Trial notes: a nanobody against a PaaI family thioesterase

The most distinctive residue of the site was an aspartate, the only acid in a patch made mostly of alanine, leucine, glycine and serine. It belonged to a bacterial PaaI family thioesterase, one of a broad group of enzymes that cleave thioester bonds. The binder was a nanobody, which reached the patch with its three variable loops, CDR1 to CDR3. Every structure and every binding outcome in these notes was computed, and none was measured.

Target sequence: MCTVGGALHGGALMSLADAAGAACAYLNLPPGGSTSTIESKTNFFRAVRGGTVHATSRPLHVGRTLVVVQTDLHDDEHRLVAQTTQTQAVRPPS
Starting binder sequence: QVQLVESGGGLVQPGRSLRLSCAASGYDFGRFAEAWYRQAPGKQRELVASIYSKGITDYADSVKGRFTISRDNGKNTVYLQMNSLKPEDTAVYYCNVFGTDYWGQGTQVTVSS

Residues were numbered sequentially along each chain as shown, not by an antibody scheme. The aspartate was D18 of the target. Around it lay the helical residues S15, L16, A19, A20, A22, A23 and Y26, the strand residues V4, L8 and H9, and, toward one edge, the basic R91. In the starting model, binder Y52 packed against S15, L16 and A19, F98 against V4 and L16, and F32 against A22, A23 and Y26, while D28 paired with R91.

Trial 1 tested S53R + I56Q in CDR2 with G99L in CDR3. Together they were predicted to render the binder more potent than the starting design. S53 had made only slight contact with target D18, whereas R53 formed a salt bridge with it, a natural match of opposite charges. Q56 packed on A12, and L99 covered V4, A19 and A20, where glycine had offered no side chain. The three arrived together, so their shares could not be separated. All were carried into the working design.

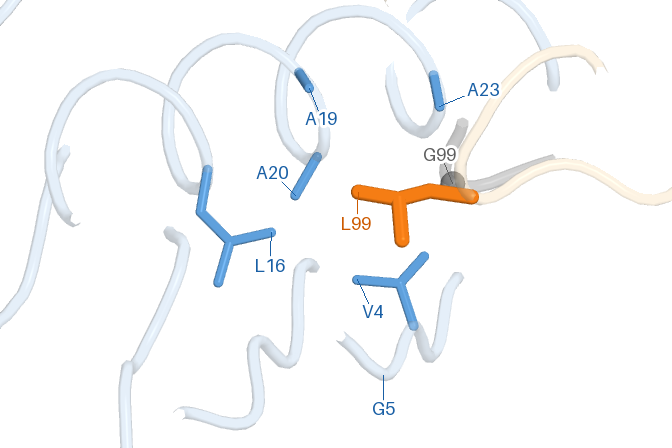
Close-up of G99L, with the old side chain in gray, the new one in orange and target residues V4, G5, L16, A19, A20 and A23 in blue. Throughout, dashed lines are the polar contacts of just the one model drawn; the text follows the consensus of the predictions, so the two can differ.

Trial 2 tested Y52L in CDR2 + F98D in CDR3. Once they were introduced, the interaction was predicted to weaken greatly. Y52 had packed on target L8, S15, L16 and A19, and F98 had lightly touched G6, L16 and A23. Neither replacement could be placed with confidence. A charged aspartate probably suited this nonpolar surface poorly, but the pair was not separated. The working design stayed as it was.

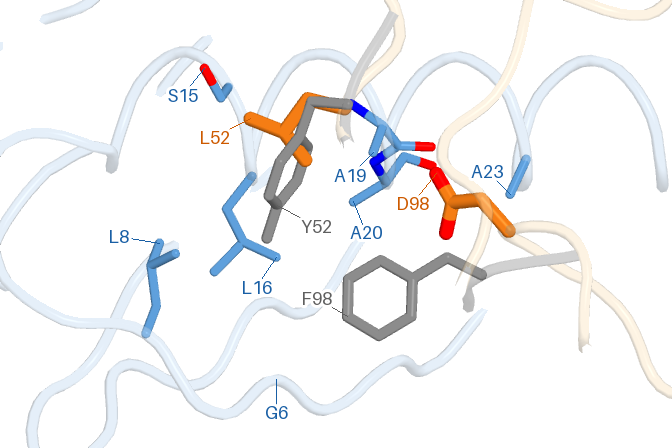
Close-up of Y52L and F98D, laid onto the earlier design's pose, with target residues G6, L8, S15, L16, A19, A20 and A23.

Trial 3 tested R53S in CDR2, on its own. All told, the R53S variant was predicted to bind the target more weakly. R53 had held a salt bridge with target D18, while the position of S53 was uncertain. The likely reason was charge: serine is neutral and cannot replace that pairing. R53 was kept.

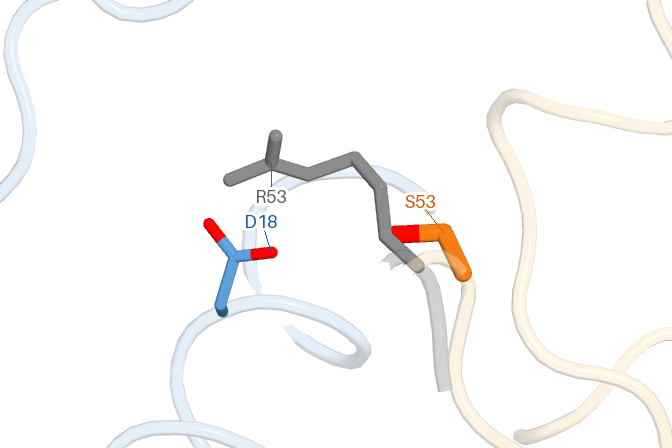
Close-up of R53S, with target residue D18.

Trial 4 tested Y52F + D58Y, both in CDR2. With these in place, the binder plausibly bound the target better, by prediction. F52 still packed on target L8, S15 and A19, though no longer on L16. D58 had rested on L8 alone; Y58 packed on H9, A12 and S15 and hydrogen-bonded to S15. In CDR1, D28 regained its salt bridge with R91 as R31 lost a hydrogen bond to the backbone of T35. Tyrosine's larger, partly nonpolar side chain may have helped at 58, but the two mutations were not tested apart. Both joined the working design.

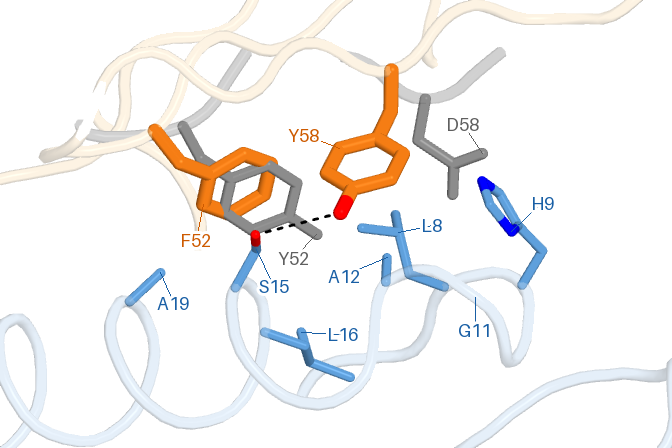
Close-up of Y52F and D58Y, with target residues L8, H9, G11, A12, S15, L16 and A19.

Trial 5 tested F32L in CDR1 + L99F in CDR3. Variant against working design, predicted binding: advantage to the variant. L32 kept the contacts F32 had made with target A22 and Y26. F99 held V4, A19 and A20 and spread to G5, G6, L16 and A55, as expected of a larger side chain. Q56 gained a hydrogen bond to S15, while Y102 lost its packing on Y26. Which mutation mattered was still open, and both were carried forward.

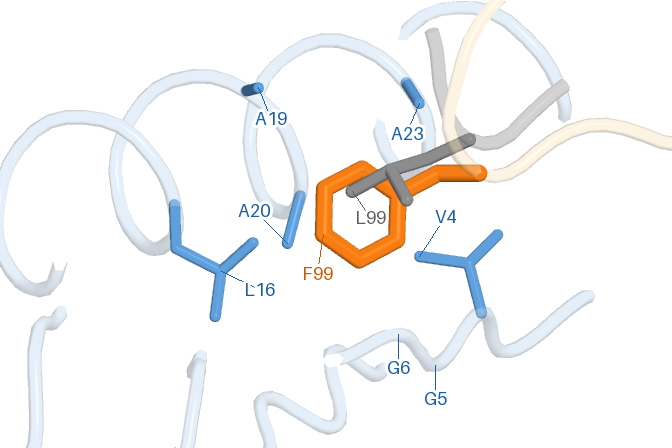
Close-up of L99F, with target residues V4, G5, G6, L16, A19, A20 and A23.

Trial 6 tested R31S in CDR1 + F98L in CDR3. With both present, the binder's hold on the target was predicted to loosen. R31 had sat near target R91, a like charge, and S31 only grazed A22. F98 had packed on L8, but L98 made just a light contact with A23. Hydrogen bonds from Q56 and Y58 to S15 also disappeared. Leucine's smaller side chain may have covered less of the surface, though the trial could not assign the loss to either position. Neither mutation was kept.

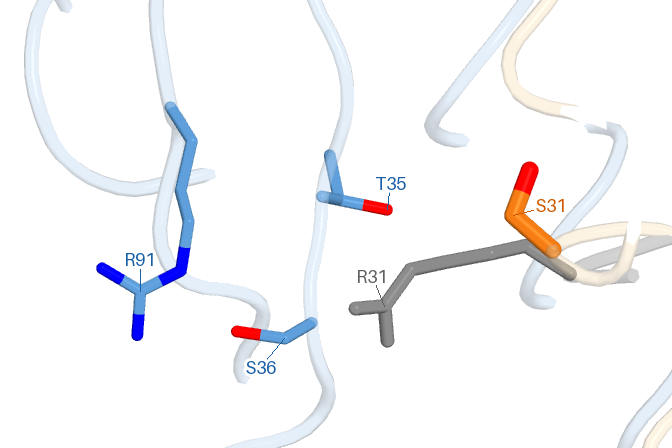
Close-up of R31S, with target residues T35, S36 and R91.

Trial 7 tested A33Y alone, in CDR1. It was predicted to render the binder far less potent than the working design. A33 had made a slight contact with target A19, and the model gave no dependable placement for Y33. The contacts therefore explained little; the likeliest reason was size, a bulky ring replacing a very small side chain. A33 stayed.

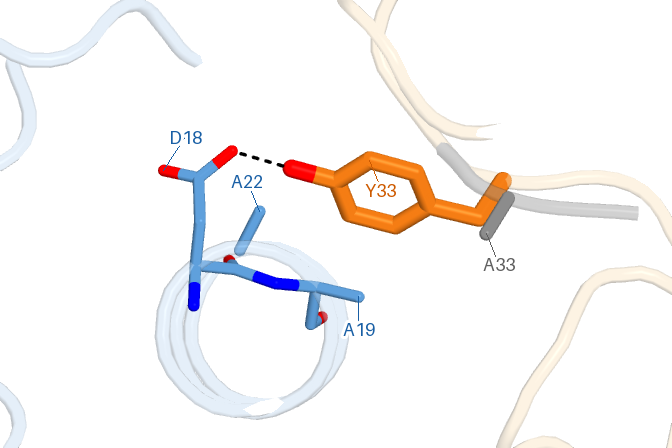
Close-up of A33Y, with target residues D18, A19 and A22.

Trial 8 tested A33Y in CDR1 + R53S in CDR2. Once they were introduced, the interaction was predicted to weaken greatly. The small A33 beside target A19 and the salt bridge from R53 to D18 were both replaced by side chains of uncertain position. Added bulk and lost charge could each have contributed, in line with the separate tests of these mutations. The working design was unchanged.

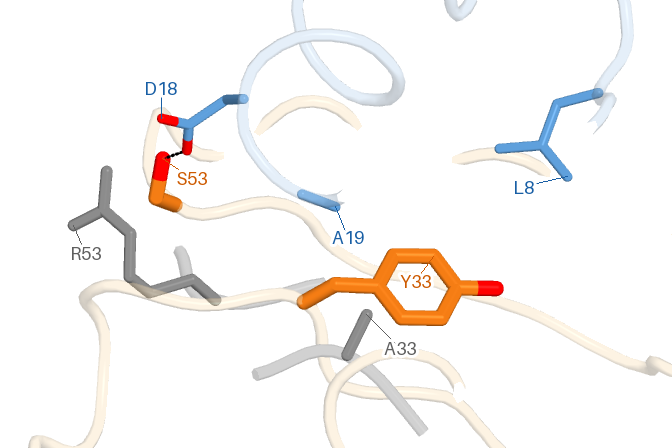
Close-up of A33Y and R53S, with target residues L8, D18 and A19.

Trial 9 tested R31S + E34H in CDR1 with F98L in CDR3. All told, the variant was predicted to bind the target more weakly. S31 lightly touched target A22 and T35 in place of an arginine near R91. Position 34 had no steady contact before or after. L98 gave up the packing of F98 on L8 for faint contacts with A19 and A23, and Y58 came away from A12. Reduced nonpolar cover was a plausible cause, but three mutations were mixed here. None was retained.

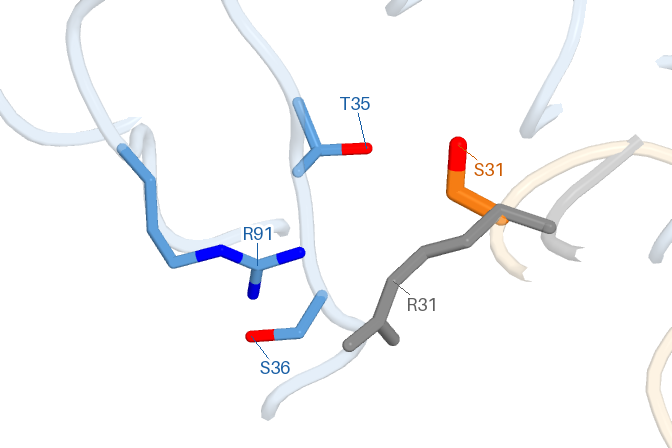
Close-up of R31S, with target residues T35, S36 and R91.

Trial 10 tested F52L in CDR2 + F98L in CDR3. With these in place, the binder plausibly bound the target much worse, by prediction. F52 had packed on target L8, S15 and A19, while L52 kept only S15. L98 lost the packing on L8, and Y58 let go of A12 and S15. Replacing two aromatic rings with smaller side chains probably thinned the contact surface, though the share of each was unknown. Both phenylalanines stayed.

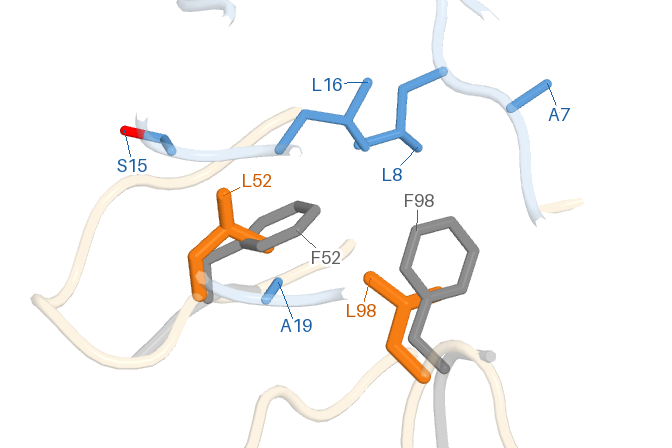
Close-up of F52L and F98L, with target residues A7, L8, S15, L16 and A19.

Trial 11 tested F99L alone, in CDR3. Variant against working design, predicted binding: advantage to the variant. F99 had spread over target V4, G5, G6, L16, A19, A20 and A55; L99 kept only V4, A19 and A20. Nearby, F98 gained packing on A19, and the Y58 side chain hydrogen-bonded to the backbone of H9 instead of to S15. The narrower contact of L99 did not itself explain the gain. L99 entered the working design, with L32 still in place.

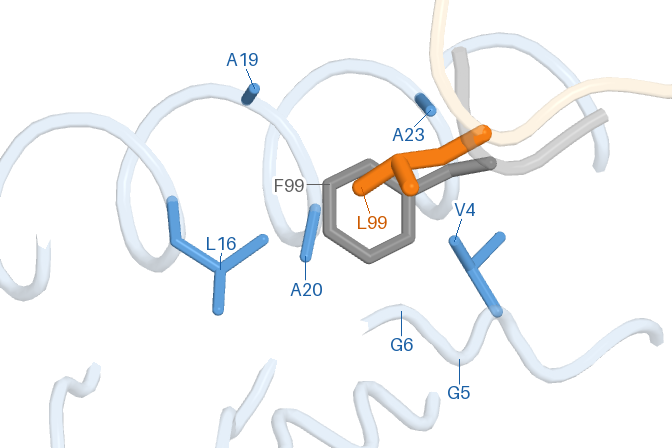
Close-up of F99L, with target residues V4, G5, G6, L16, A19, A20 and A23.

Trial 12 tested Y27W alone, in CDR1. With it present, the binder's hold on the target was predicted to loosen. Both Y27 and W27 packed on target Y26, so the direct contact survived. Nearby, however, D28 lost its packing on S34 and its salt bridge with R91, and that lost charge pairing may account for the decline. Y27 was kept.

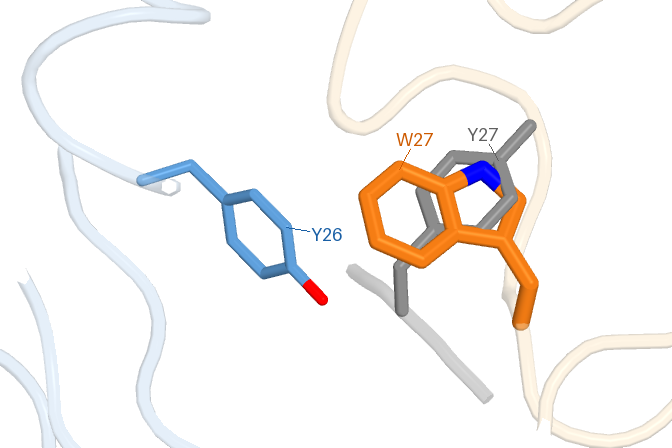
Close-up of Y27W, with target residue Y26.

Trial 13 tested R31K in CDR1 with F52Y + Y58G in CDR2. Together they were predicted to render the binder less potent than the working design. K31 hydrogen-bonded to target S36 and to the backbone of T35. Y52 packed on S15, L16 and A19, giving up L8. G58 had no steady contact, where Y58 had packed on L8, H9 and A12, and F98 lost L8 and A19. Glycine's missing side chain was a plausible weakness, but the trial did not isolate it. All three were dropped.

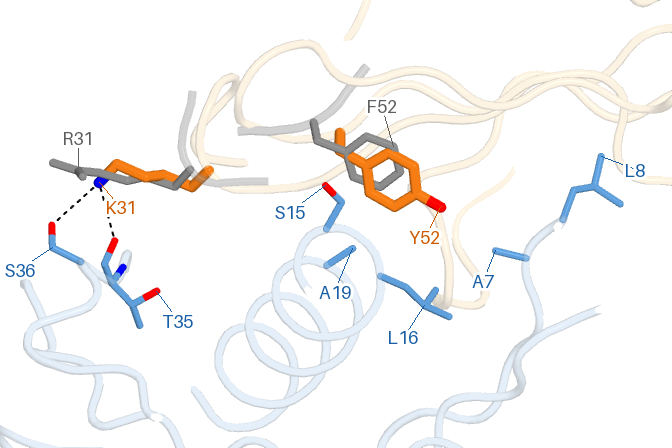
Close-up of F52Y and R31K, with target residues A7, L8, S15, L16, A19, T35 and S36.

Trial 14 tested F98M alone, in CDR3. Once it was introduced, the interaction was predicted to weaken. F98 had packed on target L8 and A19, and M98 only brushed A23. Y58 shifted too, losing L8 and the H9 backbone while gaining S15. Methionine is nonpolar but has no aromatic ring, which may be why it did not replace phenylalanine here. F98 remained.

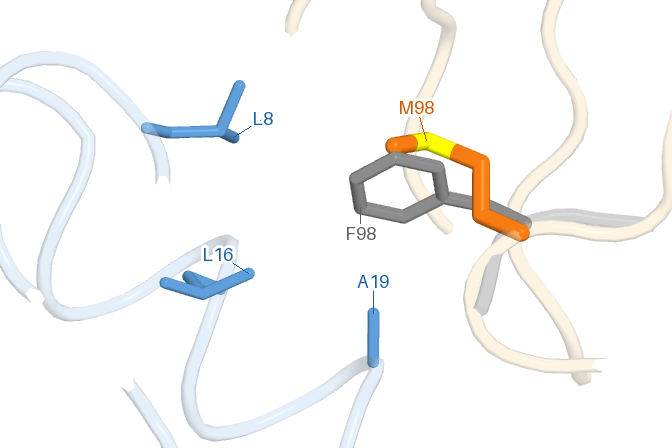
Close-up of F98M, with target residues L8, L16 and A19.

Trial 15 tested Y58D in CDR2 + L99F in CDR3. All told, the variant was predicted to bind the target far more weakly. D58 hydrogen-bonded to the backbone of target L8 but lost the packing of Y58 on L8, H9 and A12. F99 again reached widely, adding T3, G5, L16 and A55, while F98 lost L8 and A19. The small, charged aspartate probably covered the surface poorly, though the pair was not separated. Y58 and L99 were kept.

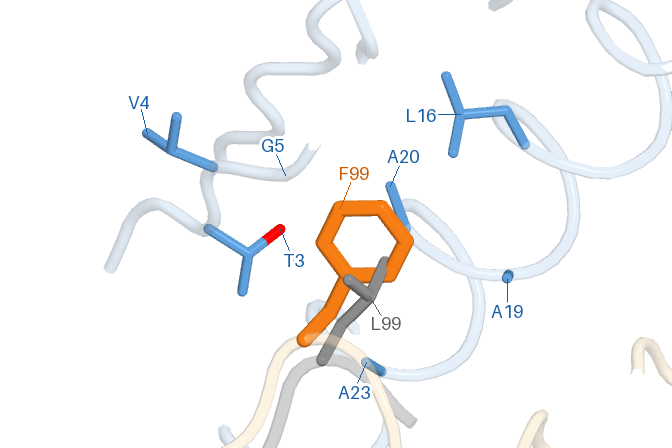
Close-up of L99F, with target residues T3, V4, G5, L16, A19, A20 and A23.

Trial 16 tested F98I alone, in CDR3. With it in place, the binder plausibly bound the target much worse, by prediction. I98 lost the packing on target L8 and A19 and kept a faint touch on A23, while Y58 moved from L8 and H9 toward S15. Isoleucine, too, lacks an aromatic ring. Much the same shifts had accompanied methionine, so the contacts did not explain why this loss was larger. F98 stayed.

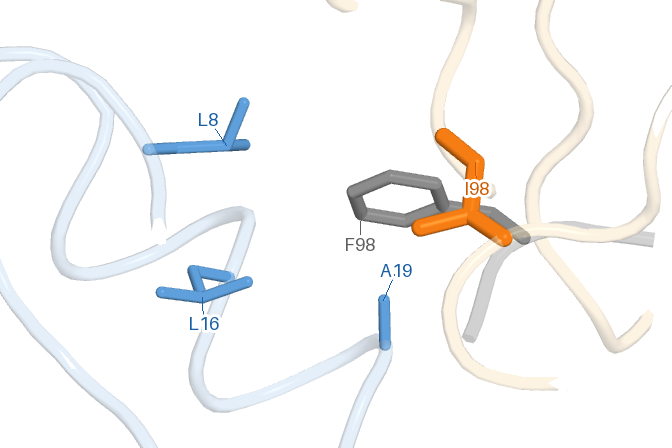
Close-up of F98I, with target residues L8, L16 and A19.

The best design overall was the one reached in trial 11, predicted to bind far better than the start. It carried F32L, Y52F, S53R, I56Q, D58Y and G99L.

Final binder sequence: QVQLVESGGGLVQPGRSLRLSCAASGYDFGRLAEAWYRQAPGKQRELVASIFRKGQTYYADSVKGRFTISRDNGKNTVYLQMNSLKPEDTAVYYCNVFLTDYWGQGTQVTVSS

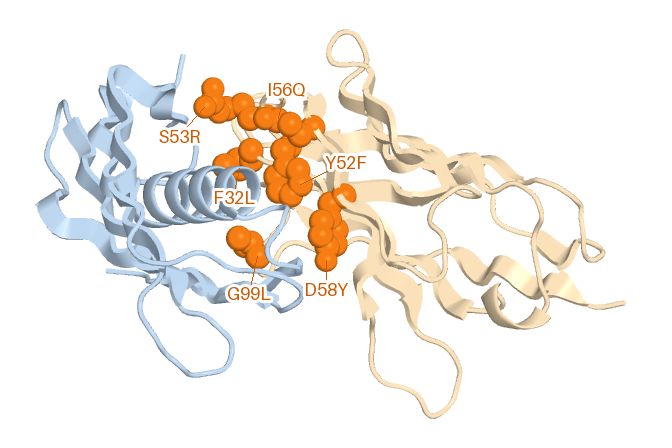
The whole final complex, with the target in pale blue, the binder in pale orange and the side chains that differ from the start as orange spheres.

For this target, the predictions favored a mostly nonpolar binding surface with a few well-placed charges. The clearest charge was R53 opposite target D18, since its removal alone was predicted to cost affinity. D28 paired with R91 in the final model but was never varied. Phenylalanine was favored at 98, against L8 and A19: methionine and isoleucine each did worse alone, and leucine and aspartate appeared only in losing combinations.

At 99, leucine was favored over phenylalanine in the one direct test, a reminder that wider contact need not mean better predicted binding. At 32, leucine also looked better than phenylalanine, because the designs kept after trials 4 and 11 differed only there. An aromatic residue seemed to suit 52, and tyrosine 58, but both positions always changed in company, and phenylalanine and tyrosine were never compared cleanly at 52. Tyrosine was favored over tryptophan at 27.

The plainest thing to avoid was bulk at 33, where alanine was favored over tyrosine. Aspartate at 98 or 58 and glycine at 58 also looked unwise, though less certainly. Position 31 stayed unsettled: R31 lay near the like-charged R91, yet serine and lysine were tried only alongside other mutations. The separate effects of Q56 and E34H were unresolved as well.